The target is a BrnT family toxin from bacteria.

Target sequence: MEIEWDEIKRFANLRKHGYDLAEAGMVFETPYLIDLDLRRDYGEDRWIVLGYLKGDLIVLVYTDRGEKARIISLRKATLKERRIYEKRITYRL

Starting nanobody, numbered sequentially along the chain: QVQLQESGGGLVQPGGSLRLSCAASGRISPGFQMSWFRQAPGKEREFVATAGPSGSGTFYADSVQGRFTVSRDNAKNTVYLQMNSLKPEDTAVYYCAIGRPSIYGPPEFYWGQGTQVTVSS

Here is the predicted structure of the unmutated complex.
């Protein structure tokens, strides 16, 4: 998957969360969970992803831009989100 | 739409090996995971193994860890399950599935028709 990002948002995400949006592509290489992000009306479809980056379970938000995924944010998963991942990645519901 | 075809099933003695293949026809989204499930007679379908979209990162059910290896060839849209040290308890119909597990809603998968694996003396 090809990715893109806004450089201003990249620096903001590094400052706020300690993760670099430019590295988000790694999240898509290992098993992950995904849904449409319905928490708000963003005026565009946004996807929320729960997956791994360099050994950390993280939450990634992106939007589709044709052939690329535009990375919006990247943060560490909460304990609740980790429990969701562990249950659902093996389809044990 | 995506069509899935499993192959490689059969009858094998305990301790033996089989390699299952599942070829997908049609367009597969880059983010889709490819997985194996199985269903023994009278039991619910259970998870066996999954390979991440790049073929990196794998998860296994505890009952097959160390004996089974999942791999995938994205150029061929094919997932493999190498089954070693087979036991009678591994007897089941093995299903290929492709899709994306959901955080909140029900998982969305395309399912194959299944291939029978029988482990018996």
């Amino acid at each position: 998957m090809e990715i893109e990002w806004d450089e201003i948002k990249r620096f903001a995400n590094l400052r706020k969360h300690g993760y670099d949006l430019a590295e988000a592509g790694m999240v898509f290489e290992t098993p992950y969970l995904i849904d449409l992000d319905l928490r708000r009306d963003y005026g565009e479809d946004r996807w929320i992803v729960l997956g791994y980056l360099k050994g950390d379970l993280i939450v990634l938000v992106y939007t589709d831009r044709g052939e690329k995924a535009r990375i919006i944010s990247l943060r560490k998963a909460t304990l609740k989100e980790r429990r969701i991942y562990e249950k659902r990645i093996t389809y044990r519901l | 739409q995506v069509q899935l075809q499993e192959s490689g099933g059969g009858l094998v003695q305990p301790g033996g090996s089989l390699r299952l293949s599942c070829a997908a026809s049609g367009r597969i989204s880059p983010g889709f995971q490819m997985s194996w499930f199985r269903q023994a007679p009278g039991k619910e379908r259970e998870f066996v193994a999954t390979a991440g979209p790049s073929g990196s990162g794998t998860f296994y059910a505890d009952s097959v860890q160390g004996r089974f290896t999942v791999s995938r060839d994205n150029a061929k849209n094919t997932v493999y399950l190498q089954m070693n040290s087979l036991k009678p308890e591994d007897t089941a119909v093995y299903y290929c599935a492709i899709g994306r597990p959901s955080i909140y809603g029900p998982p969305e998968f395309y399912w194959g028709q299944g291939t029978q694996v029988t482990v018996s003396s």

Everything said below about structure or binding was computed, not measured in a laboratory.

What happens if Ser35, in the nanobody's first binding loop (CDR1), loses its side chain through Ser35→Gly? Predicted affinity falls plainly below that of the starting design, which stays the running best. Ser35 hydrogen-bonds to the target's Tyr91. Glycine has no side chain to do this, which may explain the drop, though the model finds no reliable placement for the variant.

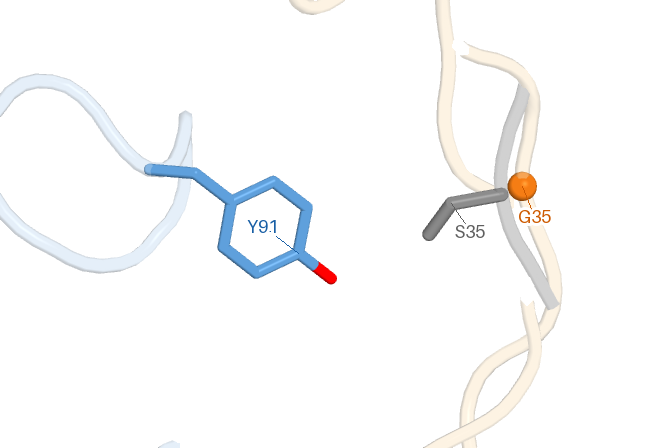
Ser35→Gly beside the target's Tyr91, with the old side chain in gray, the new one in orange and the target in blue. Only one of the repeated predictions is pictured each time, with dashes for its possible hydrogen bonds; only those that persist from model to model count as bonds in the text.

How does a larger aromatic ring do in the third loop (CDR3), with Tyr104→Trp? Predicted binding hardly changes, and the running best stays. Tyr104 lies against the target's Asp35, and its backbone hydrogen-bonds to Asp35 and Arg88. Trp104 keeps the Asp35 contacts and adds Ile48, but loses the bond to Arg88. The gain and the loss may roughly cancel.

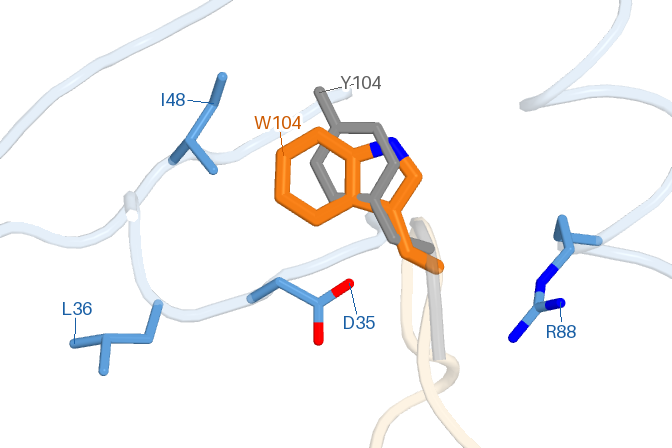
Tyr104→Trp with the target's Asp35, Leu36, Ile48 and Arg88.

What if the same position turns small and polar while a CDR2 glycine gains a side chain: Gly57→Asn + Tyr104→Asn? The pair is predicted to diminish binding greatly, so it is dropped. Gly57 only grazes the target's Thr30 and Pro31, while Tyr104 makes the Asp35 and Arg88 contacts just described. Losing the aromatic ring may hurt, but no dependable pose emerges, and the two substitutions cannot be separated.

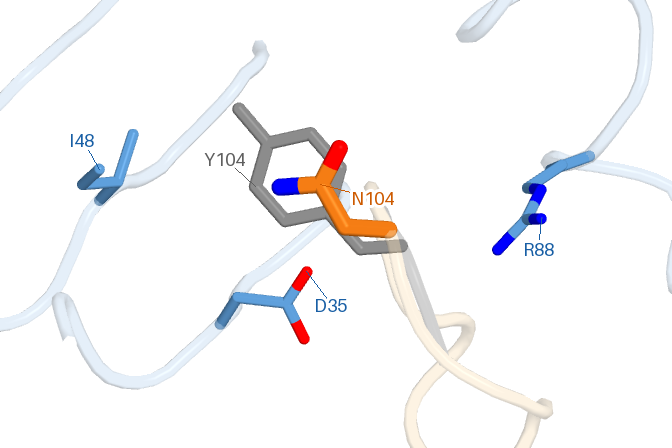
Tyr104→Asn with the target's Asp35, Ile48 and Arg88.

Can Gly52, also in CDR2, take a small hydroxyl-bearing side chain, Gly52→Ser? Predicted affinity falls a long way, and the running best is unchanged. The glycine sits lightly beside the target's Glu29, Thr30 and Pro31. Since the variant has no trustworthy modelled pose, the contacts offer no explanation for so large a drop.

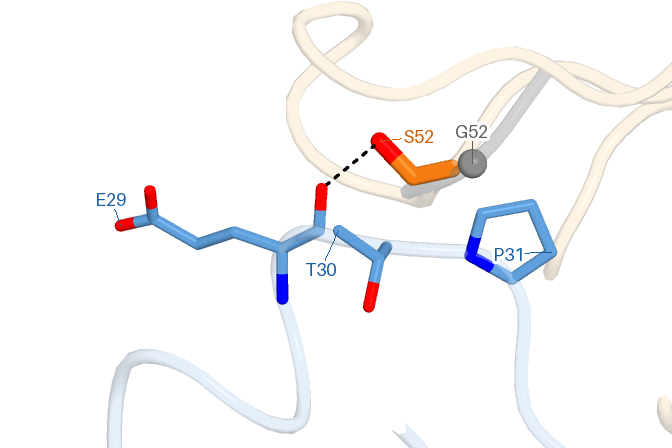
Gly52→Ser with the target's Glu29, Thr30 and Pro31.

Back in CDR3, what does a long, positively charged side chain do in place of a compact ring, Pro101→Arg? It is predicted to boost binding greatly, and it becomes the running best. Pro101 rests against the target's Leu33 and Tyr91 and pairs with Ile34 through its backbone. Arg101 keeps that pairing, and its side chain hydrogen-bonds to the backbone of Thr90, Tyr91 and Arg92, something proline's side chain cannot do; that probably helps. The whole pose also shifts: the binder's Arg27 now forms a salt bridge with Asp64 and its Phe32 meets Trp47, while Phe37 leaves Tyr91.

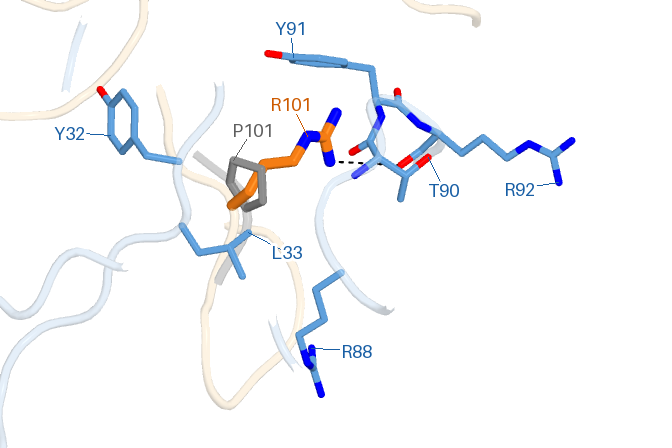
Pro101→Arg with the target's Tyr32, Leu33, Arg88, Thr90, Tyr91 and Arg92.

Suppose an aromatic residue in CDR2 becomes charged while a CDR3 glycine becomes aromatic: Phe59→Arg + Gly105→Phe. Predicted affinity falls sharply, and neither substitution is kept. Phe59 covers the target's Glu29, Thr30 and Pro31, whereas Arg59 holds no steady contact. Residue 105 keeps its backbone hydrogen bond to Arg88. The lost aromatic contact is a plausible cause, but the binder's Arg27 also loses its salt bridge with Asp64, and the round cannot assign blame.

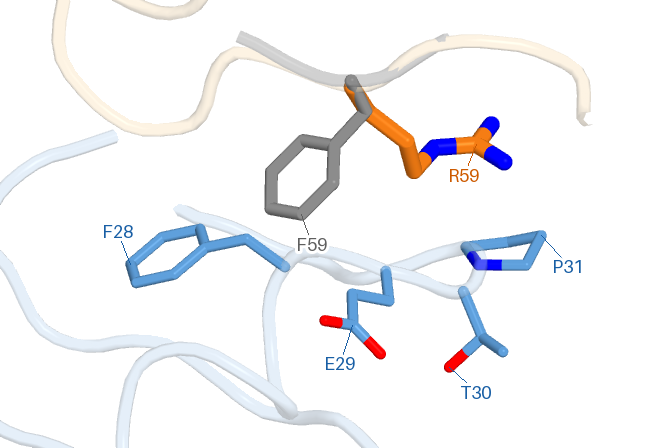
Phe59→Arg with the target's Phe28, Glu29, Thr30 and Pro31.

Position 52 comes up again, this time with a greasy side chain: what does Gly52→Leu do? Predicted affinity rises plainly, and the substitution joins the running best. Gly52 had no steady contact in the current pose; Leu52 lies against the target's Thr30 and Tyr32. Its nonpolar bulk probably suits this patch. Nearby, the binder's Ser29 gains hydrogen bonds to Trp47 and Tyr62, though Arg27 gives up its salt bridge with Asp64.

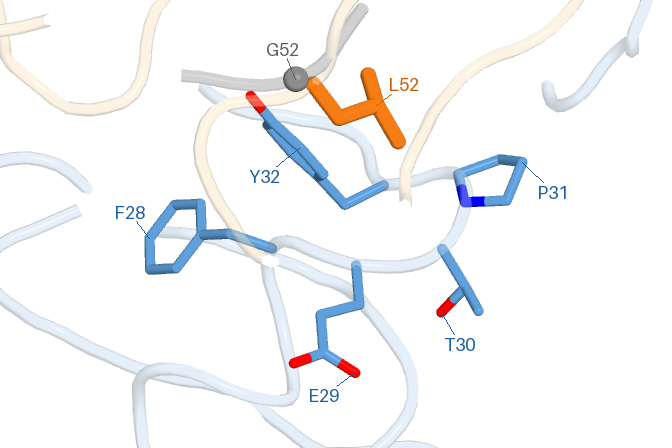
Gly52→Leu with the target's Phe28, Glu29, Thr30, Pro31 and Tyr32.

How would a negative charge fare in CDR1 at Phe32→Glu? It is predicted to diminish binding greatly, so phenylalanine stays. Phe32 rests on the target's Trp47, and Glu32 finds no lasting partner. A charged side chain is a poor substitute for an aromatic one against tryptophan, which likely matters here. The binder's Ser29 also loses its hydrogen bonds to Trp47, Tyr62 and Asp64, and a few new CDR2 contacts do not make up for this.

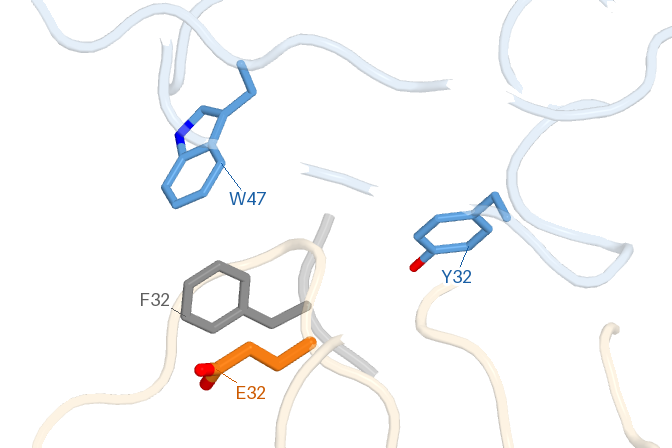
Phe32→Glu with the target's Tyr32 and Trp47.

What follows from trimming one proline in CDR2 and adding another in CDR3, Pro53→Ala + Gly105→Pro? Predicted binding drops heavily, and the running best holds. Pro53 touches the target's Met1, Phe28 and Tyr32 and pairs with Met1 through its backbone; Ala53 keeps Phe28 and makes a backbone hydrogen bond to Tyr32. Pro105 touches Arg88 but no longer hydrogen-bonds to it. Either change could contribute, and this round does not say which dominates.

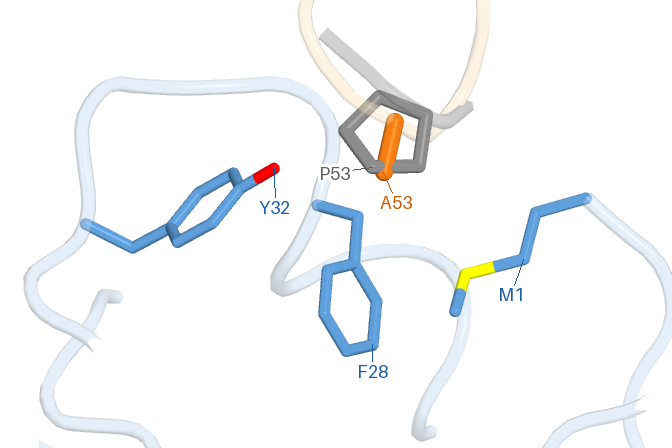
Pro53→Ala with the target's Met1, Phe28 and Tyr32.

Would a polar side chain serve at the CDR3 position changed by Ile103→Asn? Predicted affinity falls far below the running best, which remains. Ile103 is buried among the target's Leu33, Ile34, Asp35, Ile48 and Leu50, with backbone hydrogen bonds to Asp35 and Arg88. Asn103 retains only the one to Asp35, and the pose shifts. Putting a polar amide where the surroundings are mostly nonpolar is the likely problem.

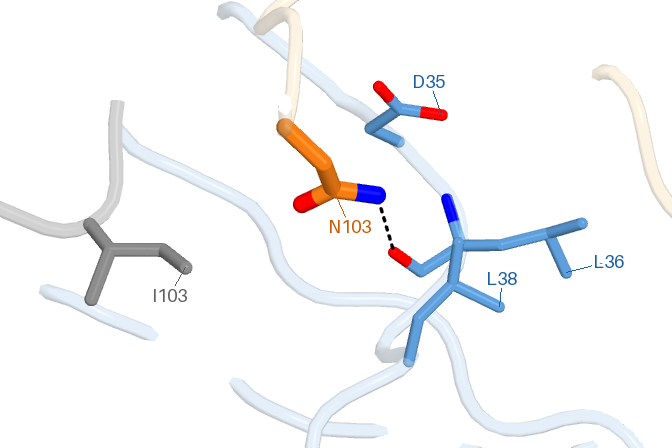
Ile103→Asn with the target's Asp35, Leu36 and Leu38.

What does a long, basic side chain bring to CDR2 with Ser54→Arg? Predicted binding stays about level, so serine is retained. Ser54 hydrogen-bonds to the backbone of the target's Gly25 and pairs with Phe28 through its own backbone. Arg54 gives up that pairing but gains a salt bridge with Glu29 and a hydrogen bond to the backbone of Met1. Contacts lost elsewhere, including the binder's Pro30 against Lys68 and Ala69, may offset the new charge attraction.

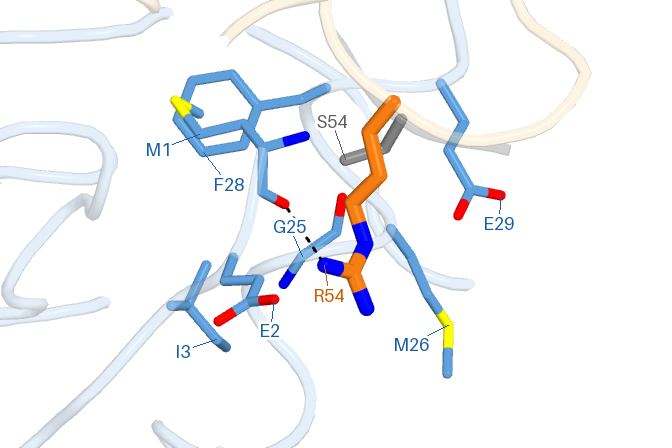
Ser54→Arg with the target's Met1, Glu2, Ile3, Gly25, Met26, Phe28 and Glu29.

Thr50 lies at the edge of the contact area, at the start of CDR2. Does lengthening it with Thr50→Gln matter? Yes: predicted affinity falls greatly, and threonine stays. Yet the local change looks minor, with Thr50 brushing the target's Leu93 and Gln50 brushing Arg92 instead. The binder's Ser29 loses a hydrogen bond to Trp47, and Pro30 moves off Asp64 and Lys68, but these contacts do not readily account for the size of the drop.

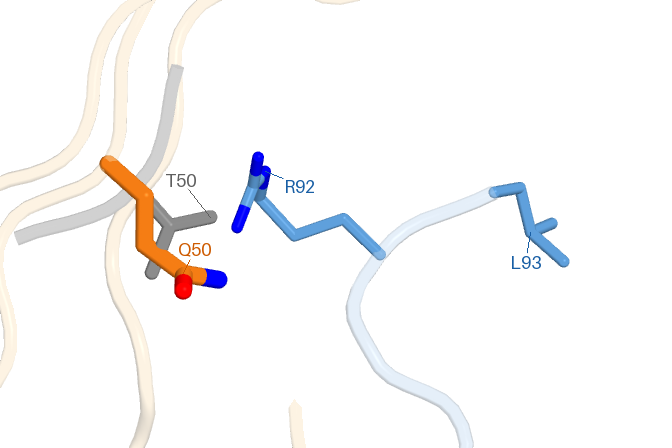
Thr50→Gln with the target's Arg92 and Leu93.

And if the same threonine becomes aromatic, Thr50→Phe? This too is predicted to diminish binding greatly, and it is set aside. Phe50 gains a contact with the target's Pro31 in place of the light touch on Leu93. Meanwhile the binder's Ser29 loses its hydrogen bonds to Trp47 and Tyr62. Both replacements tried here are larger than threonine, so limited room is a reasonable guess, though not a proven one.

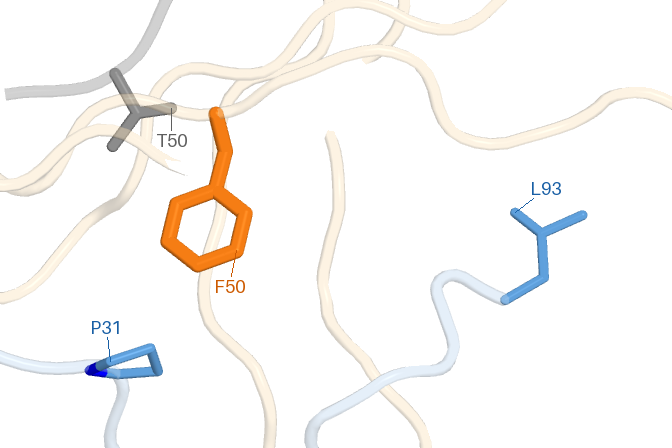
Thr50→Phe with the target's Pro31 and Leu93.

What comes of reshaping CDR1 and CDR3 together, with Pro30→Ile + Arg100→Tyr? Predicted affinity rises plainly, and both substitutions enter the running best. Pro30 touches the target's Asp64, Lys68 and Ala69; Ile30 meets Met1, Tyr62 and Ala69 and adds a backbone hydrogen bond to Asp64. Arg100 had a salt bridge with Asp35, which Tyr100 gives up while still covering Ile34 and Trp47. Ile30's extra nonpolar contact may help, but the pair was never split, so the credit is shared.

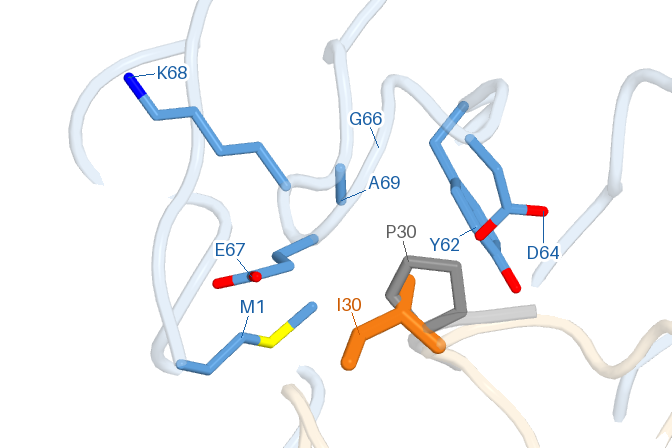
Pro30→Ile with the target's Met1, Tyr62, Asp64, Gly66, Glu67, Lys68 and Ala69.

Could the buried isoleucine instead become a large aromatic, alongside a new charge in CDR2: Gly57→Arg + Ile103→Trp? The pair is predicted to weaken binding severely, and neither is adopted. Arg57 gains a hydrogen bond to the backbone of the target's Glu29. Trp103 keeps both backbone bonds and reaches Val49 and Val59, but leaves Ile34 and Asp35. The binder's Leu52 also comes away from Thr30 and Tyr32. Tryptophan's bulk may disturb the fit, though Arg57 could share the blame.

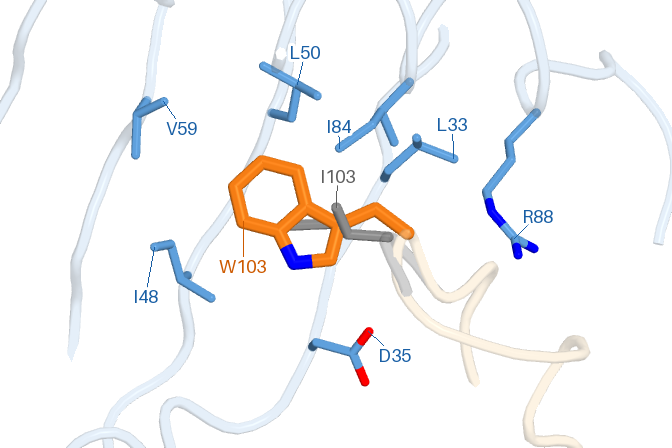
Ile103→Trp with the target's Leu33, Asp35, Ile48, Leu50, Val59, Ile84 and Arg88.

How does an acidic side chain behave in CDR1 at Gly31→Glu? Predicted binding is much poorer, so glycine is kept. The backbone of Gly31 hydrogen-bonds to the target's Tyr32 and Tyr62. Glu31 still bonds to Tyr62 and touches Ile34 and Trp47, but its negative charge comes close to Asp64, and that repulsion probably counts against it. The binder's Arg27 also loses a salt bridge with Asp45.

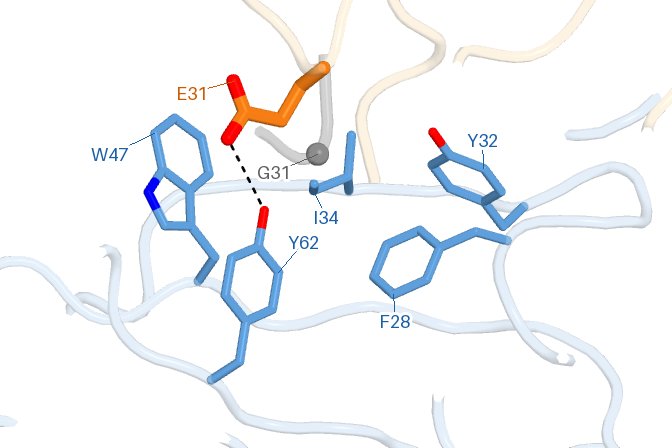
Gly31→Glu with the target's Phe28, Tyr32, Ile34, Trp47 and Tyr62.

Near the end of CDR3, does it matter whether the greasy residue is aromatic, as Phe109→Leu asks? Apparently not: predicted affinity is essentially unchanged, and phenylalanine stays. Phe109 only skims the target's Leu93, while Leu109 rests more firmly on it, joined by the binder's Ser35. Both side chains are nonpolar, which may be all this marginal spot needs.

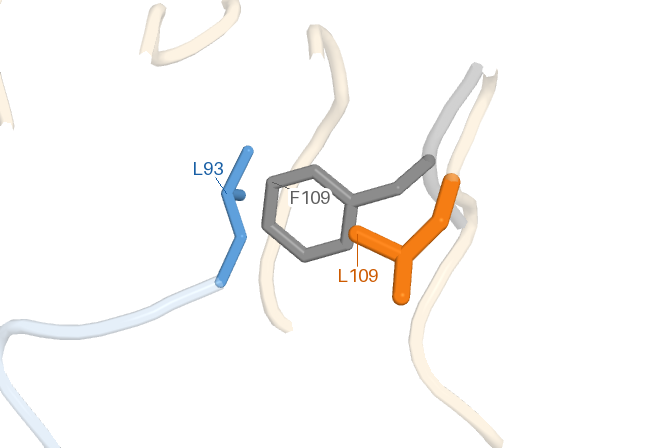
Phe109→Leu with the target's Leu93.

What if a small polar CDR1 residue becomes a large aromatic while a CDR3 glycine gains a methyl group, Ser29→Phe + Gly105→Ala? The combination is predicted to cut binding heavily, and it is discarded. Ser29 touches the target's Trp47 and hydrogen-bonds to Tyr62 and Asp64. Phe29 covers Asp45 and Trp47, but its side chain cannot hydrogen-bond, a likely part of the loss. Ala105 keeps the backbone bond to Arg88, yet its share remains untested.

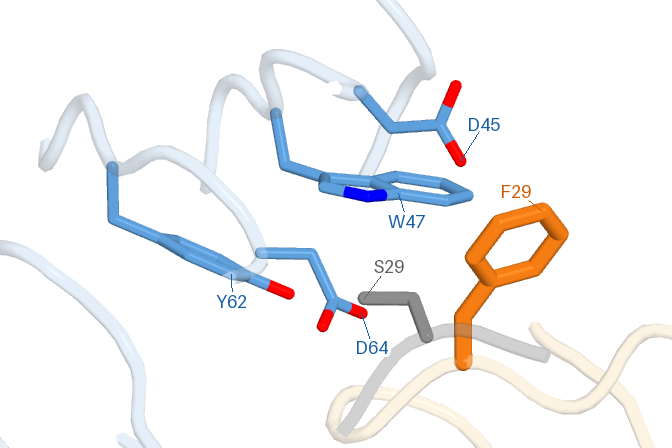
Ser29→Phe with the target's Asp45, Trp47, Tyr62 and Asp64.

Finally, can CDR2 do without the proline ring, Pro53→Gly? Predicted binding barely moves, and the running best keeps its proline. Pro53 touches the target's Met1, Phe28 and Tyr32. Gly53 gives up those contacts but makes a backbone hydrogen bond to Tyr32, while the neighboring Leu52 reaches Pro31 and Ser54 bonds to the backbone of Phe28. These replacements may balance the loss.

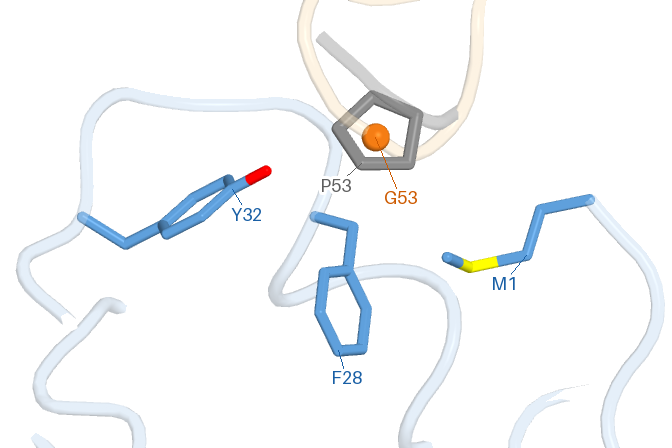
Pro53→Gly with the target's Met1, Phe28 and Tyr32.

The overall best design therefore carries Pro30→Ile, Gly52→Leu, Arg100→Tyr and Pro101→Arg, and its predicted affinity is far above the starting design's.

Final nanobody: QVQLQESGGGLVQPGGSLRLSCAASGRISIGFQMSWFRQAPGKEREFVATALPSGSGTFYADSVQGRFTVSRDNAKNTVYLQMNSLKPEDTAVYYCAIGYRSIYGPPEFYWGQGTQVTVSS

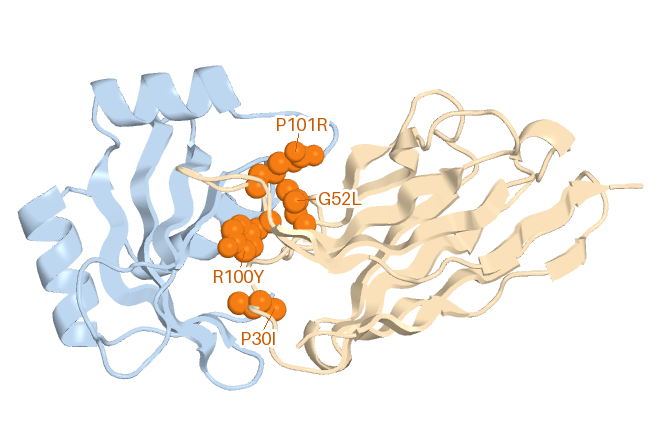
The whole final complex, with the target in pale blue, the binder in pale orange and the side chains that differ from the start as orange spheres.

What does this target want from a binder? In CDR3, the predictions favor a compact nonpolar side chain at 103, set among Leu33, Ile34, Ile48 and Leu50; asparagine costs a great deal, and tryptophan did badly in a pair. They strongly favor arginine over proline at 101, beside the target's C-terminal stretch. In CDR1, they favor an aromatic at 32 against Trp47 and glycine at 31, and they warn against acidic side chains at both. Serine at 35 beats glycine in the starting design, and a small polar residue at 29 looks suitable, though its replacement was tested only in a pair.

In CDR2, leucine suits 52 where serine did not, and threonine at 50 is best left alone. Isoleucine at 30 and tyrosine at 100 are favored together, with their separate shares unknown. Positions 53, 54, 104 and 109 each tolerate at least one single replacement with little predicted change. Changes at 59 and 105 appeared only in losing pairs, so keeping phenylalanine and glycine there is the cautious choice, not a settled rule.